The target is the tail fiber assembly protein of Enterobacterales.

Target sequence: MGYCGLRIRIINMMLMKNFTATTKQLDGVSIMVFIDEDGNDWYKSQGEFSTTTLKFMFDEKGNVVAASWDASMLAPENLSVSEIEKKSVPVNFFEPGKRWVYDGEKITPFVYSQEELHQQAKDQLDRLLSDAREKIVIPQTKLMAGRTLTDSQLKELNTWLDYIDELEACDITVRPVNFPETPQ

Starting nanobody (VHH), numbered sequentially along its chain: EVQLVESGGGVVQPGGSLRLSCAASGFWISTYTMYWYRQAAGIERELIASIGPDGRTLYVDSVKGRFTISRDNSENTMYLQMNSLRAEDTGLYYCASAQSGIFSFDPRFIPYWGQGTLVTVSS

The predicted pose of the binder on its target:
Amino acid sequence: MGYCGLRIRIINMMLMKNFTATTKQLDGVSIMVFIDEDGNDWYKSQGEFSTTTLKFMFDEKGNVVAASWDASMLAPENLSVSEIEKKSVPVNFFEPGKRWVYDGEKITPFVYSQEELHQQAKDQLDRLLSDAREKIVIPQTKLMAGRTLTDSQLKELNTWLDYIDELEACDITVRPVNFPETPQ
Amino acid sequence: EVQLVESGGGVVQPGGSLRLSCAASGFWISTYTMYWYRQAAGIERELIASIGPDGRTLYVDSVKGRFTISRDNSENTMYLQMNSLRAEDTGLYYCASAQSGIFSFDPRFIPYWGQGTLVTVSS
Repeated sequence: MGYCGLRIRIINMMLMKNFTATTKQLDGVSIMVFIDEDGNDWYKSQGEFSTTTLKFMFDEKGNVVAASWDASMLAPENLSVSEIEKKSVPVNFFEPGKRWVYDGEKITPFVYSQEELHQQAKDQLDRLLSDAREKIVIPQTKLMAGRTLTDSQLKELNTWLDYIDELEACDITVRPVNFPETPQ
Repeated sequence: EVQLVESGGGVVQPGGSLRLSCAASGFWISTYTMYWYRQAAGIERELIASIGPDGRTLYVDSVKGRFTISRDNSENTMYLQMNSLRAEDTGLYYCASAQSGIFSFDPRFIPYWGQGTLVTVSS
């Protein structure tokens, strides 16, 4: 026995893909509407979601950006919307600080690739170096102009220079990355 | 119009305490989910704690037992009591709010934000 048409709706959660926001004129009043890629209006269609499911918005990479038990709470500009049964919601889903990905069937925890982790470390190193270099600009300029720094100013300058040396020696290819502590 | 104004940031020694305030106007905080986010240098904003309209609180693991979110509905003000502060708690602290019933995993979908108040924990 192949697929039964009556069961497809039960086992396949509702999905509305790739909403765009447009402005419509209704009796001289501008209203914003969200229309999915199939031409369906969000406000006319949101009632078709089950009342017992969690509705969630996700982006083109599957990142879950927001969710609600009430579809009318969502405004899916440049996003897609689907639903999952309550029993299928991950145990830790509502804990703060978690990131989630939808694969078309399940919501699972987000995991960075090794390449992404390396790029994050590189970006952080570049920011720390940039900030540290800004700390030395004024003392460096004073010394280049022939001025004398106080003992306190020279100590502070050398602290930042040592920090820059530590940052430049940092191996960002290992995990966990150990950045030196930022000076005060 | 909706406004959130943070205050109470400052410089404190490790192990010290600070209390942050978020004064809200244009809505009743008792009907919204209120959030504290923090942003350290070089890092995206991270959720720290939230309090829902029913008074339920949630905390990220790194602050549990040290930070307490609370609110005073009569003053329309939310608070963050920060104890046992560590160097890694240094950052710009934001309050934010959204209508109840939405769970946001991307701060871009939280509609209302304060300007932030700076907390520096230094030895």

All structures and binding outcomes described here are computed, and none has been measured in an experiment.

## Round 1: Phe103Leu

Phe103, in the binder's CDR3 loop, rests against target Phe94 and shares a backbone hydrogen bond with target Ala67. With leucine in its place, the design scores below the starting nanobody, which remains the running best. No reliable pose emerges, so lost aromatic contact is only a possible cause, and its importance may depend on the surrounding loop.

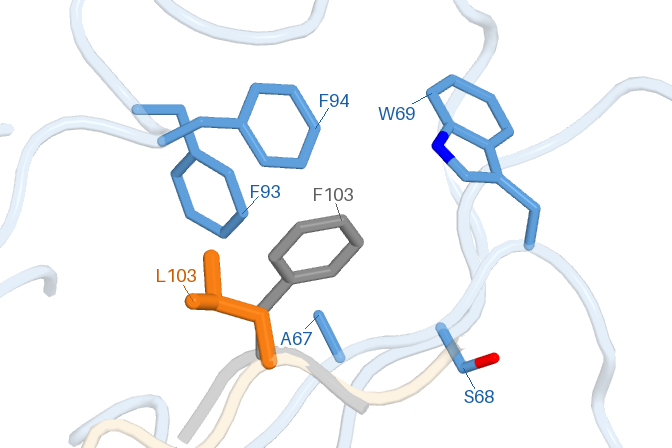
Phe103Leu beside target Ala67, Ser68, Trp69, Phe93 and Phe94, with the old side chain gray, the new one orange and target residues blue. These views use one predicted model apiece and draw its polar contacts as dashes; the description keeps to bonds found in a majority of the models.

## Round 2: Phe105Val + Phe109Val

Two CDR3 rings become valines. Binder Phe105 lies among target Val64, Val65, Ala66, Phe93 and Trp100, with its backbone bonded to that of Val65, while binder Phe109 covers target Val65 and Leu79. Computed binding goes down. The new placement is uncertain. Valine probably fills too little of this hydrophobic surface, though the two mutations cannot be judged separately.

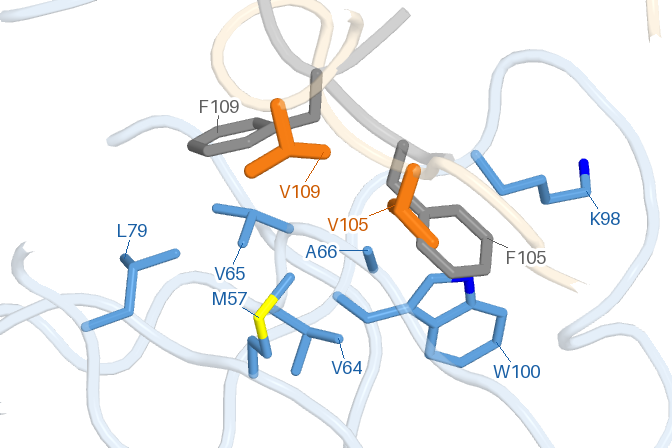
Phe105Val + Phe109Val with target Val64, Val65, Ala66, Leu79 and Trp100.

## Round 3: Phe103Tyr

This mutation adds a hydroxyl to the binder ring that meets target Phe94. It is predicted to be tolerated, and the running best is unchanged. Tyr103 keeps both that contact and the backbone bond to target Ala67, suggesting that the hydroxyl has room but little to do.

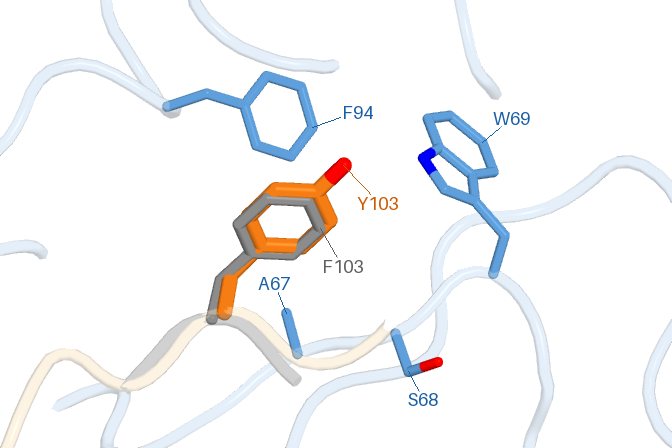
Phe103Tyr with target Ala67, Ser68, Trp69 and Phe94.

## Round 4: Gln99Ser

Binder Gln99, a CDR3 residue lying against target Met73, is shortened to serine. The variant scores about level with the running best and is not adopted. Ser99 only grazes the methionine, so the original contact appears to contribute little.

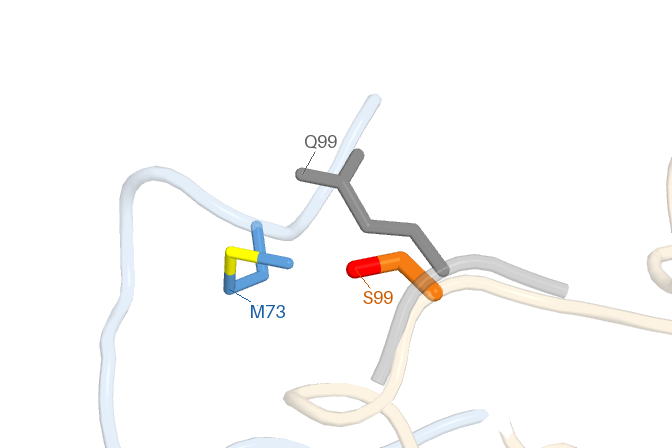
Gln99Ser with target Met73.

## Round 5: Gly101Val + Phe105Val

Valine replaces both binder Gly101, whose backbone hydrogen-bonds to target Ser68, and binder Phe105, in the hydrophobic patch around target Val64 and Trp100. The result is far inferior by the score, with no dependable pose. Added bulk at 101 may distort CDR3 while lost bulk at 105 leaves the patch underfilled, but neither effect is isolated.

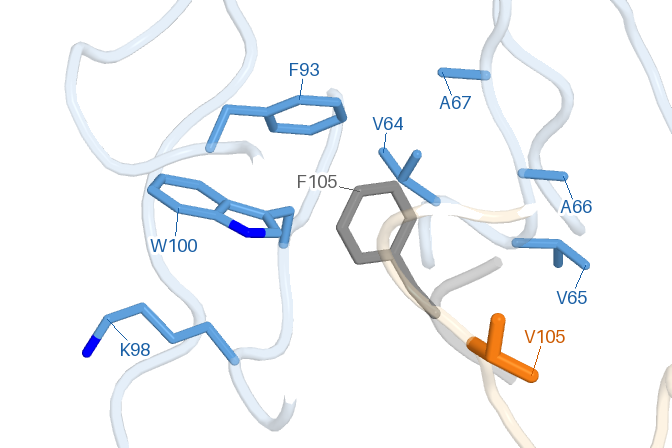
Phe105Val with target Val64, Val65, Ala66, Phe93 and Trp100.

## Round 6: Gly101Leu

Here binder Gly101, the backbone partner of target Ser68, changes alone. The leucine variant is expected to be a much weaker binder, and its contacts cannot be assigned with confidence. Glycine fits tight spaces and adopts backbone angles that other residues resist, and either property could be what the loop needs here.

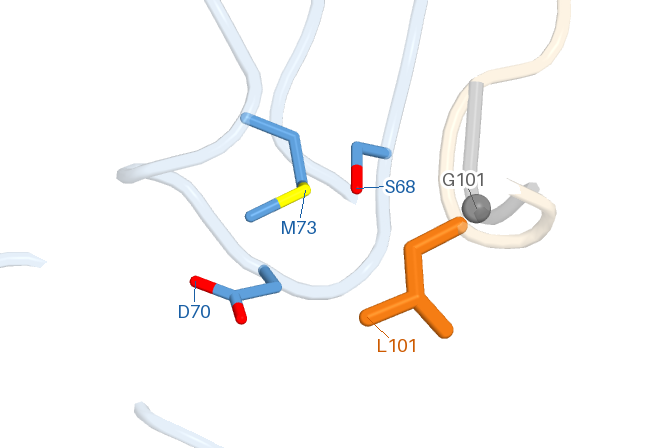
Gly101Leu with target Ser68, Asp70 and Met73.

## Round 7: Phe105Arg

Arginine takes the place of binder Phe105, whose neighbors include target Val64, Phe93 and Trp100. The mutation is predicted to be damaging. The modelled complex is too uncertain to show new contacts, but a flexible, charged side chain is plausibly a poor substitute for a ring among nonpolar groups.

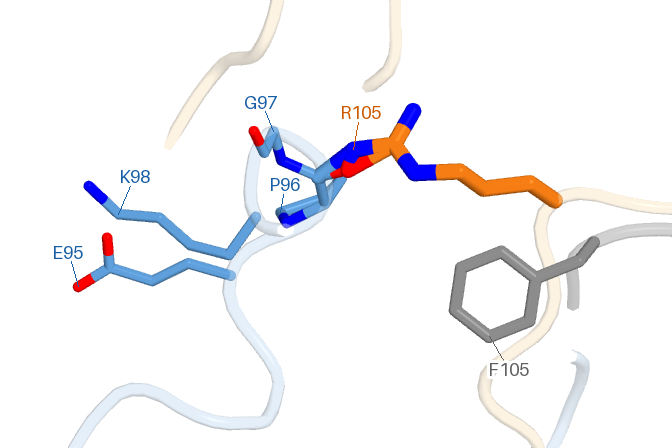
Phe105Arg, with the old binder laid onto the new pose, near target Glu95, Pro96, Gly97 and Lys98.

## Round 8: Tyr59Val + Phe103Met

Binder Tyr59, in CDR2, only brushes target Pro96, while binder Phe103 engages target Ala67 and Phe94. Changed to valine and methionine respectively, they give a design that scores below the starting nanobody, still the running best. Without a trustworthy pose, contacts cannot explain the decline, and either mutation could be responsible.

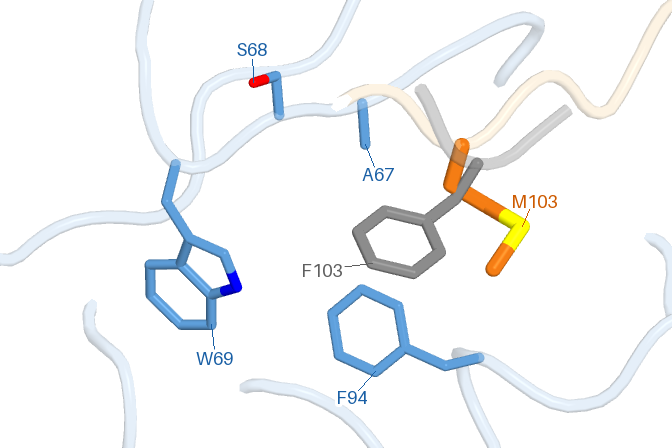
Phe103Met with target Ala67, Ser68, Trp69 and Phe94.

## Round 9: Phe103Ile + Phe109Gly

Isoleucine replaces the binder ring on target Phe94, and glycine replaces the one on target Val65 and Leu79. Computed binding goes up, and this design becomes the running best.

Ile103 keeps the backbone bond to target Ala67 and fits against Ala67, Phe93 and Phe94. Gly109 makes only glancing contact, but binder Arg108 now forms a salt bridge with target Asp59 and leans on target Val65. Binder Phe105 loses touch with target Ala66. The β-branched isoleucine may suit a backbone paired with a target strand, and the arginine may partly compensate for the missing ring, although this round establishes a gain only for the two mutations together.

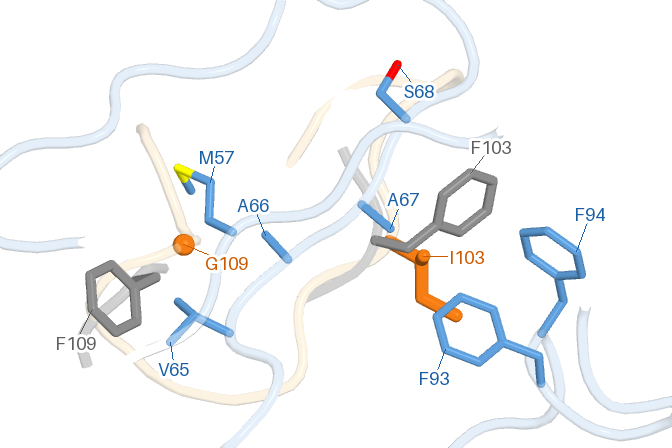
Phe103Ile + Phe109Gly with target Met57, Val65, Ala66, Ala67, Phe93 and Phe94.

## Round 10: Leu58Lys + Phe105Tyr

Binder Leu58, which sits on target Pro96 from CDR2, becomes lysine, and binder Phe105 gains a hydroxyl beside target Phe93 and Trp100. The pair is inferior by the score and is dropped.

Lys58 still meets the proline. Tyr105 retains the ring's contacts, reaches target Ala66 and hydrogen-bonds to the backbone of target Phe93, while binder Ile103 stops packing against target Ala67. An added hydrogen bond thus need not improve a design. The cost of stripping water from either new polar group may outweigh it.

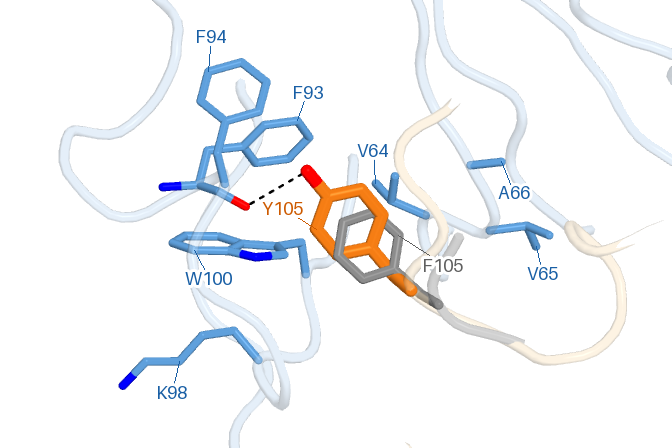
Phe105Tyr with target Val64, Val65, Ala66, Phe93 and Trp100.

## Round 11: Ile103Leu + Arg108Val

Binder Ile103 contacts target Ala67, Phe93 and Phe94, and binder Arg108 pairs with target Asp59 while lying over Val65. With leucine and valine at these positions, the design scores far below the running best. No convincing pose is found. Valine cannot form the salt bridge, a loss that may matter in a loop already lacking Phe109, but the leucine could also contribute.

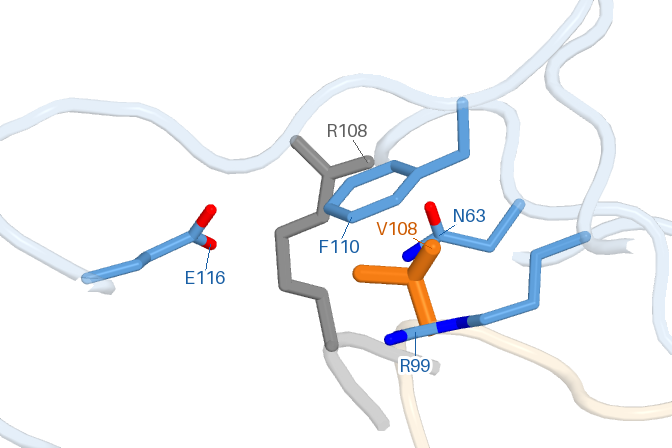
Arg108Val, with the old binder laid onto the new pose, near target Asn63, Arg99, Phe110 and Glu116.

## Round 12: Ser104Ile

Ser104, in the binder's CDR3, has only marginal contact with target Val65 and Ala66. Isoleucine here is predicted to be advantageous and is carried into the new running best.

Ile104 touches those residues just as lightly, although its neighbor Phe105 regains contact with target Ala66. The mutated residue's own contacts therefore do not explain the gain. One possibility is that β-branching steadies an extended backbone between binder positions 103 and 105, both of which hydrogen-bond to the target strand.

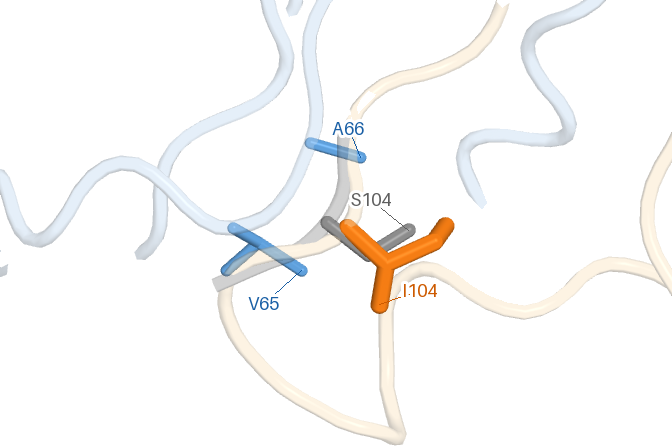
Ser104Ile with target Val65 and Ala66.

## Round 13: Ile103Leu

In the running best, binder Ile103 rests on target Phe94 and bonds to the backbone of target Ala67. Exchanging it for leucine leaves computed binding about the same, so isoleucine stays. Leu103 preserves the bond and touches target Phe93 and Phe94. Its acceptance here, after the decline in round 1, suggests that the preference at 103 depends on the rest of the loop, perhaps including Ile104.

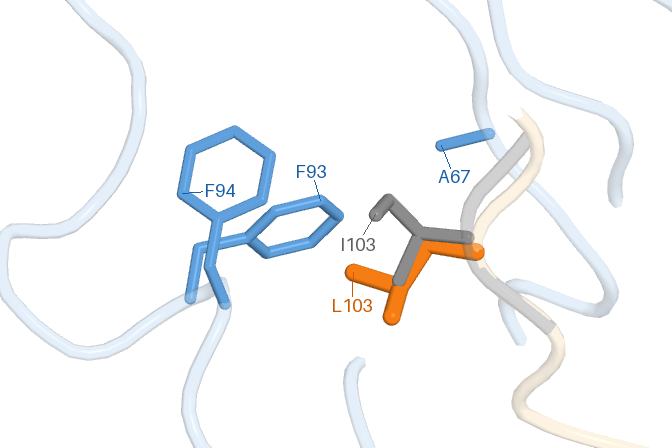
Ile103Leu with target Ala67, Phe93 and Phe94.

## Round 14: Gly101Arg + Phe105Glu

Charged residues replace binder Gly101, next to target Ser68, and binder Phe105, in the patch that includes target Val64, Phe93 and Trp100. Computed binding goes down sharply, and the pose is unreliable. Crowding at 101 and a carboxylate in nonpolar surroundings at 105 are both plausible causes, in keeping with rounds 6 and 7.

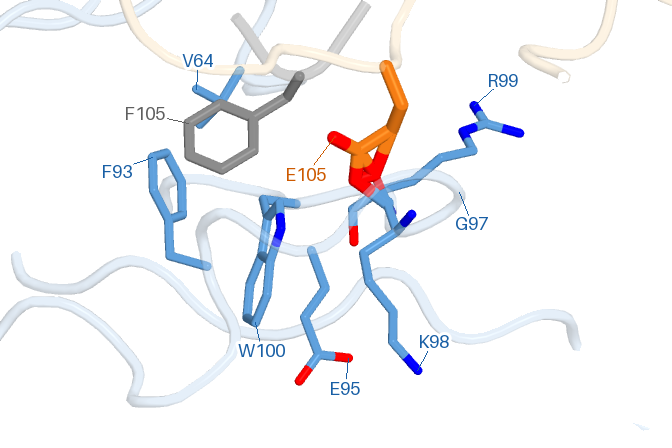
Phe105Glu with target Val64, Phe93, Glu95, Lys98 and Trp100.

## Round 15: Gly109Phe

Binder Gly109, which skims target Met57, Val65 and Ala66, reverts to the starting phenylalanine. This variant is superior by the score and takes over as the running best.

The ring again covers target Val65 and Leu79. Binder Leu47 gains contact with target Pro96, and binder Ile102 with target Ser68, while binder Arg108 gives up its interactions with target Asp59 and Val65. Hydrophobic coverage here seems worth more than the salt-bridged arrangement, which hints that round 9 gains despite its glycine.

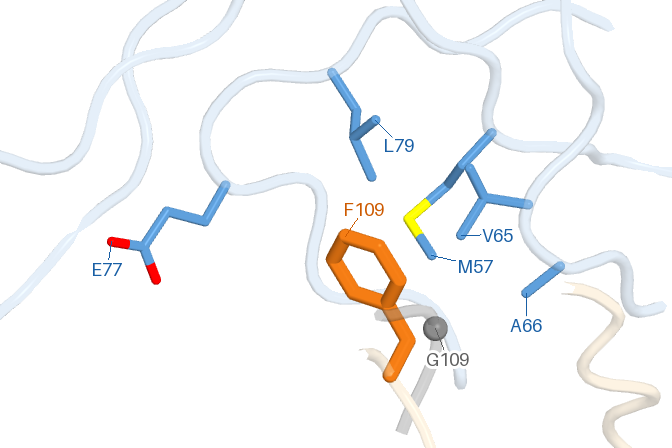
Gly109Phe with target Met57, Val65, Ala66, Glu77 and Leu79.

## Round 16: Leu58Arg

Binder Leu58, against target Pro96, becomes arginine. The change is predicted to be tolerated but is not carried forward. Arg58 keeps the proline contact and also reaches target Phe94. Its aliphatic stem may stand in for leucine, with the added contact bringing no evident benefit.

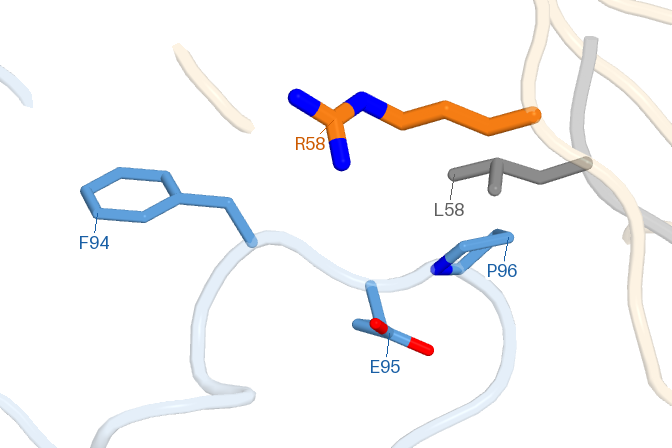
Leu58Arg with target Phe94, Glu95 and Pro96.

## Round 17: Trp28Ser

Trp28, in the binder's CDR1, has no persistent contact with the target. The serine variant scores on a par with the running best, which is retained. Ser28 finds no steady partner either, so this large change in size probably falls outside the interface.

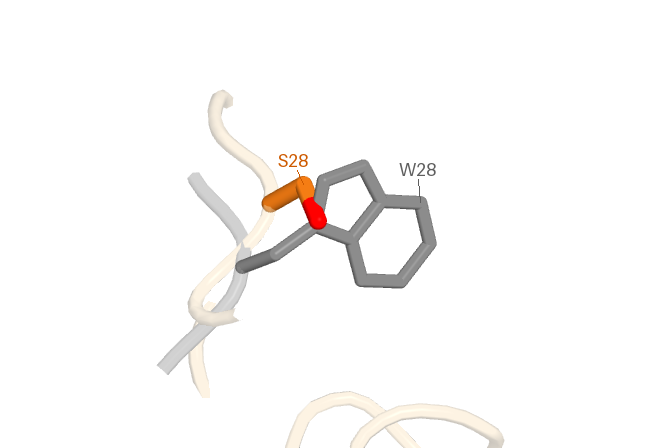
Trp28Ser, with no target residue close enough to be drawn.

## Round 18: Ser100Asp

A negative charge enters CDR3 at binder Ser100, which scarcely reaches target Met73. Computed binding is essentially unchanged, and serine is kept. Asp100 is equally peripheral, and its charge presumably remains in water.

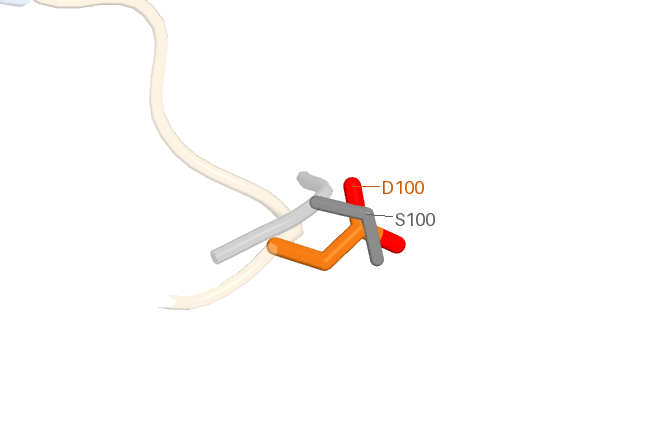
Ser100Asp, with no target residue near enough to appear.

## The overall best design

The design from round 15 is the best of the series, and it differs from the start by Phe103Ile + Ser104Ile. It scores far above the starting nanobody, and its interface is predicted with moderate confidence.

Final sequence: EVQLVESGGGVVQPGGSLRLSCAASGFWISTYTMYWYRQAAGIERELIASIGPDGRTLYVDSVKGRFTISRDNSENTMYLQMNSLRAEDTGLYYCASAQSGIIIFDPRFIPYWGQGTLVTVSS

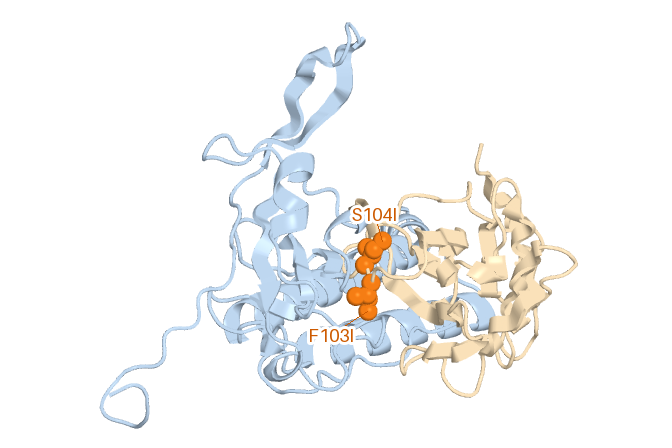
The whole final complex, with the target pale blue, the binder pale orange and side chains that differ from the start as orange spheres.

The predictions favor a CDR3 that lies along the target strand from Val65 to Ser68. The binder's backbone supplies the hydrogen bonds: Gly101 to target Ser68, Ile103 to target Ala67, and Phe105 and Asp106 to target Val65. Nonpolar side chains cover the surface around this pairing. Phenylalanine is favored at binder position 105, against target Val64, Val65, Phe93 and Trp100, and at 109, against target Val65 and Leu79. Binder Ile102 extends to target Met73 and Leu74, and binder Leu47 and Leu58 meet target Pro96, though positions 47 and 102 are untested.

Binder position 103 suits a hydrophobic side chain against target Phe94, with isoleucine in the best design and leucine comparable in one loop context. At 104, isoleucine is favored over serine despite little direct contact. Positions 28, 58, 99 and 100 each accept the polar or charged residue tried singly there. The predictions argue against bulk at 101, charge at 105 and removal of the ring at 109. Valine and tyrosine at 105 also look unfavorable, although that evidence comes only from paired mutations.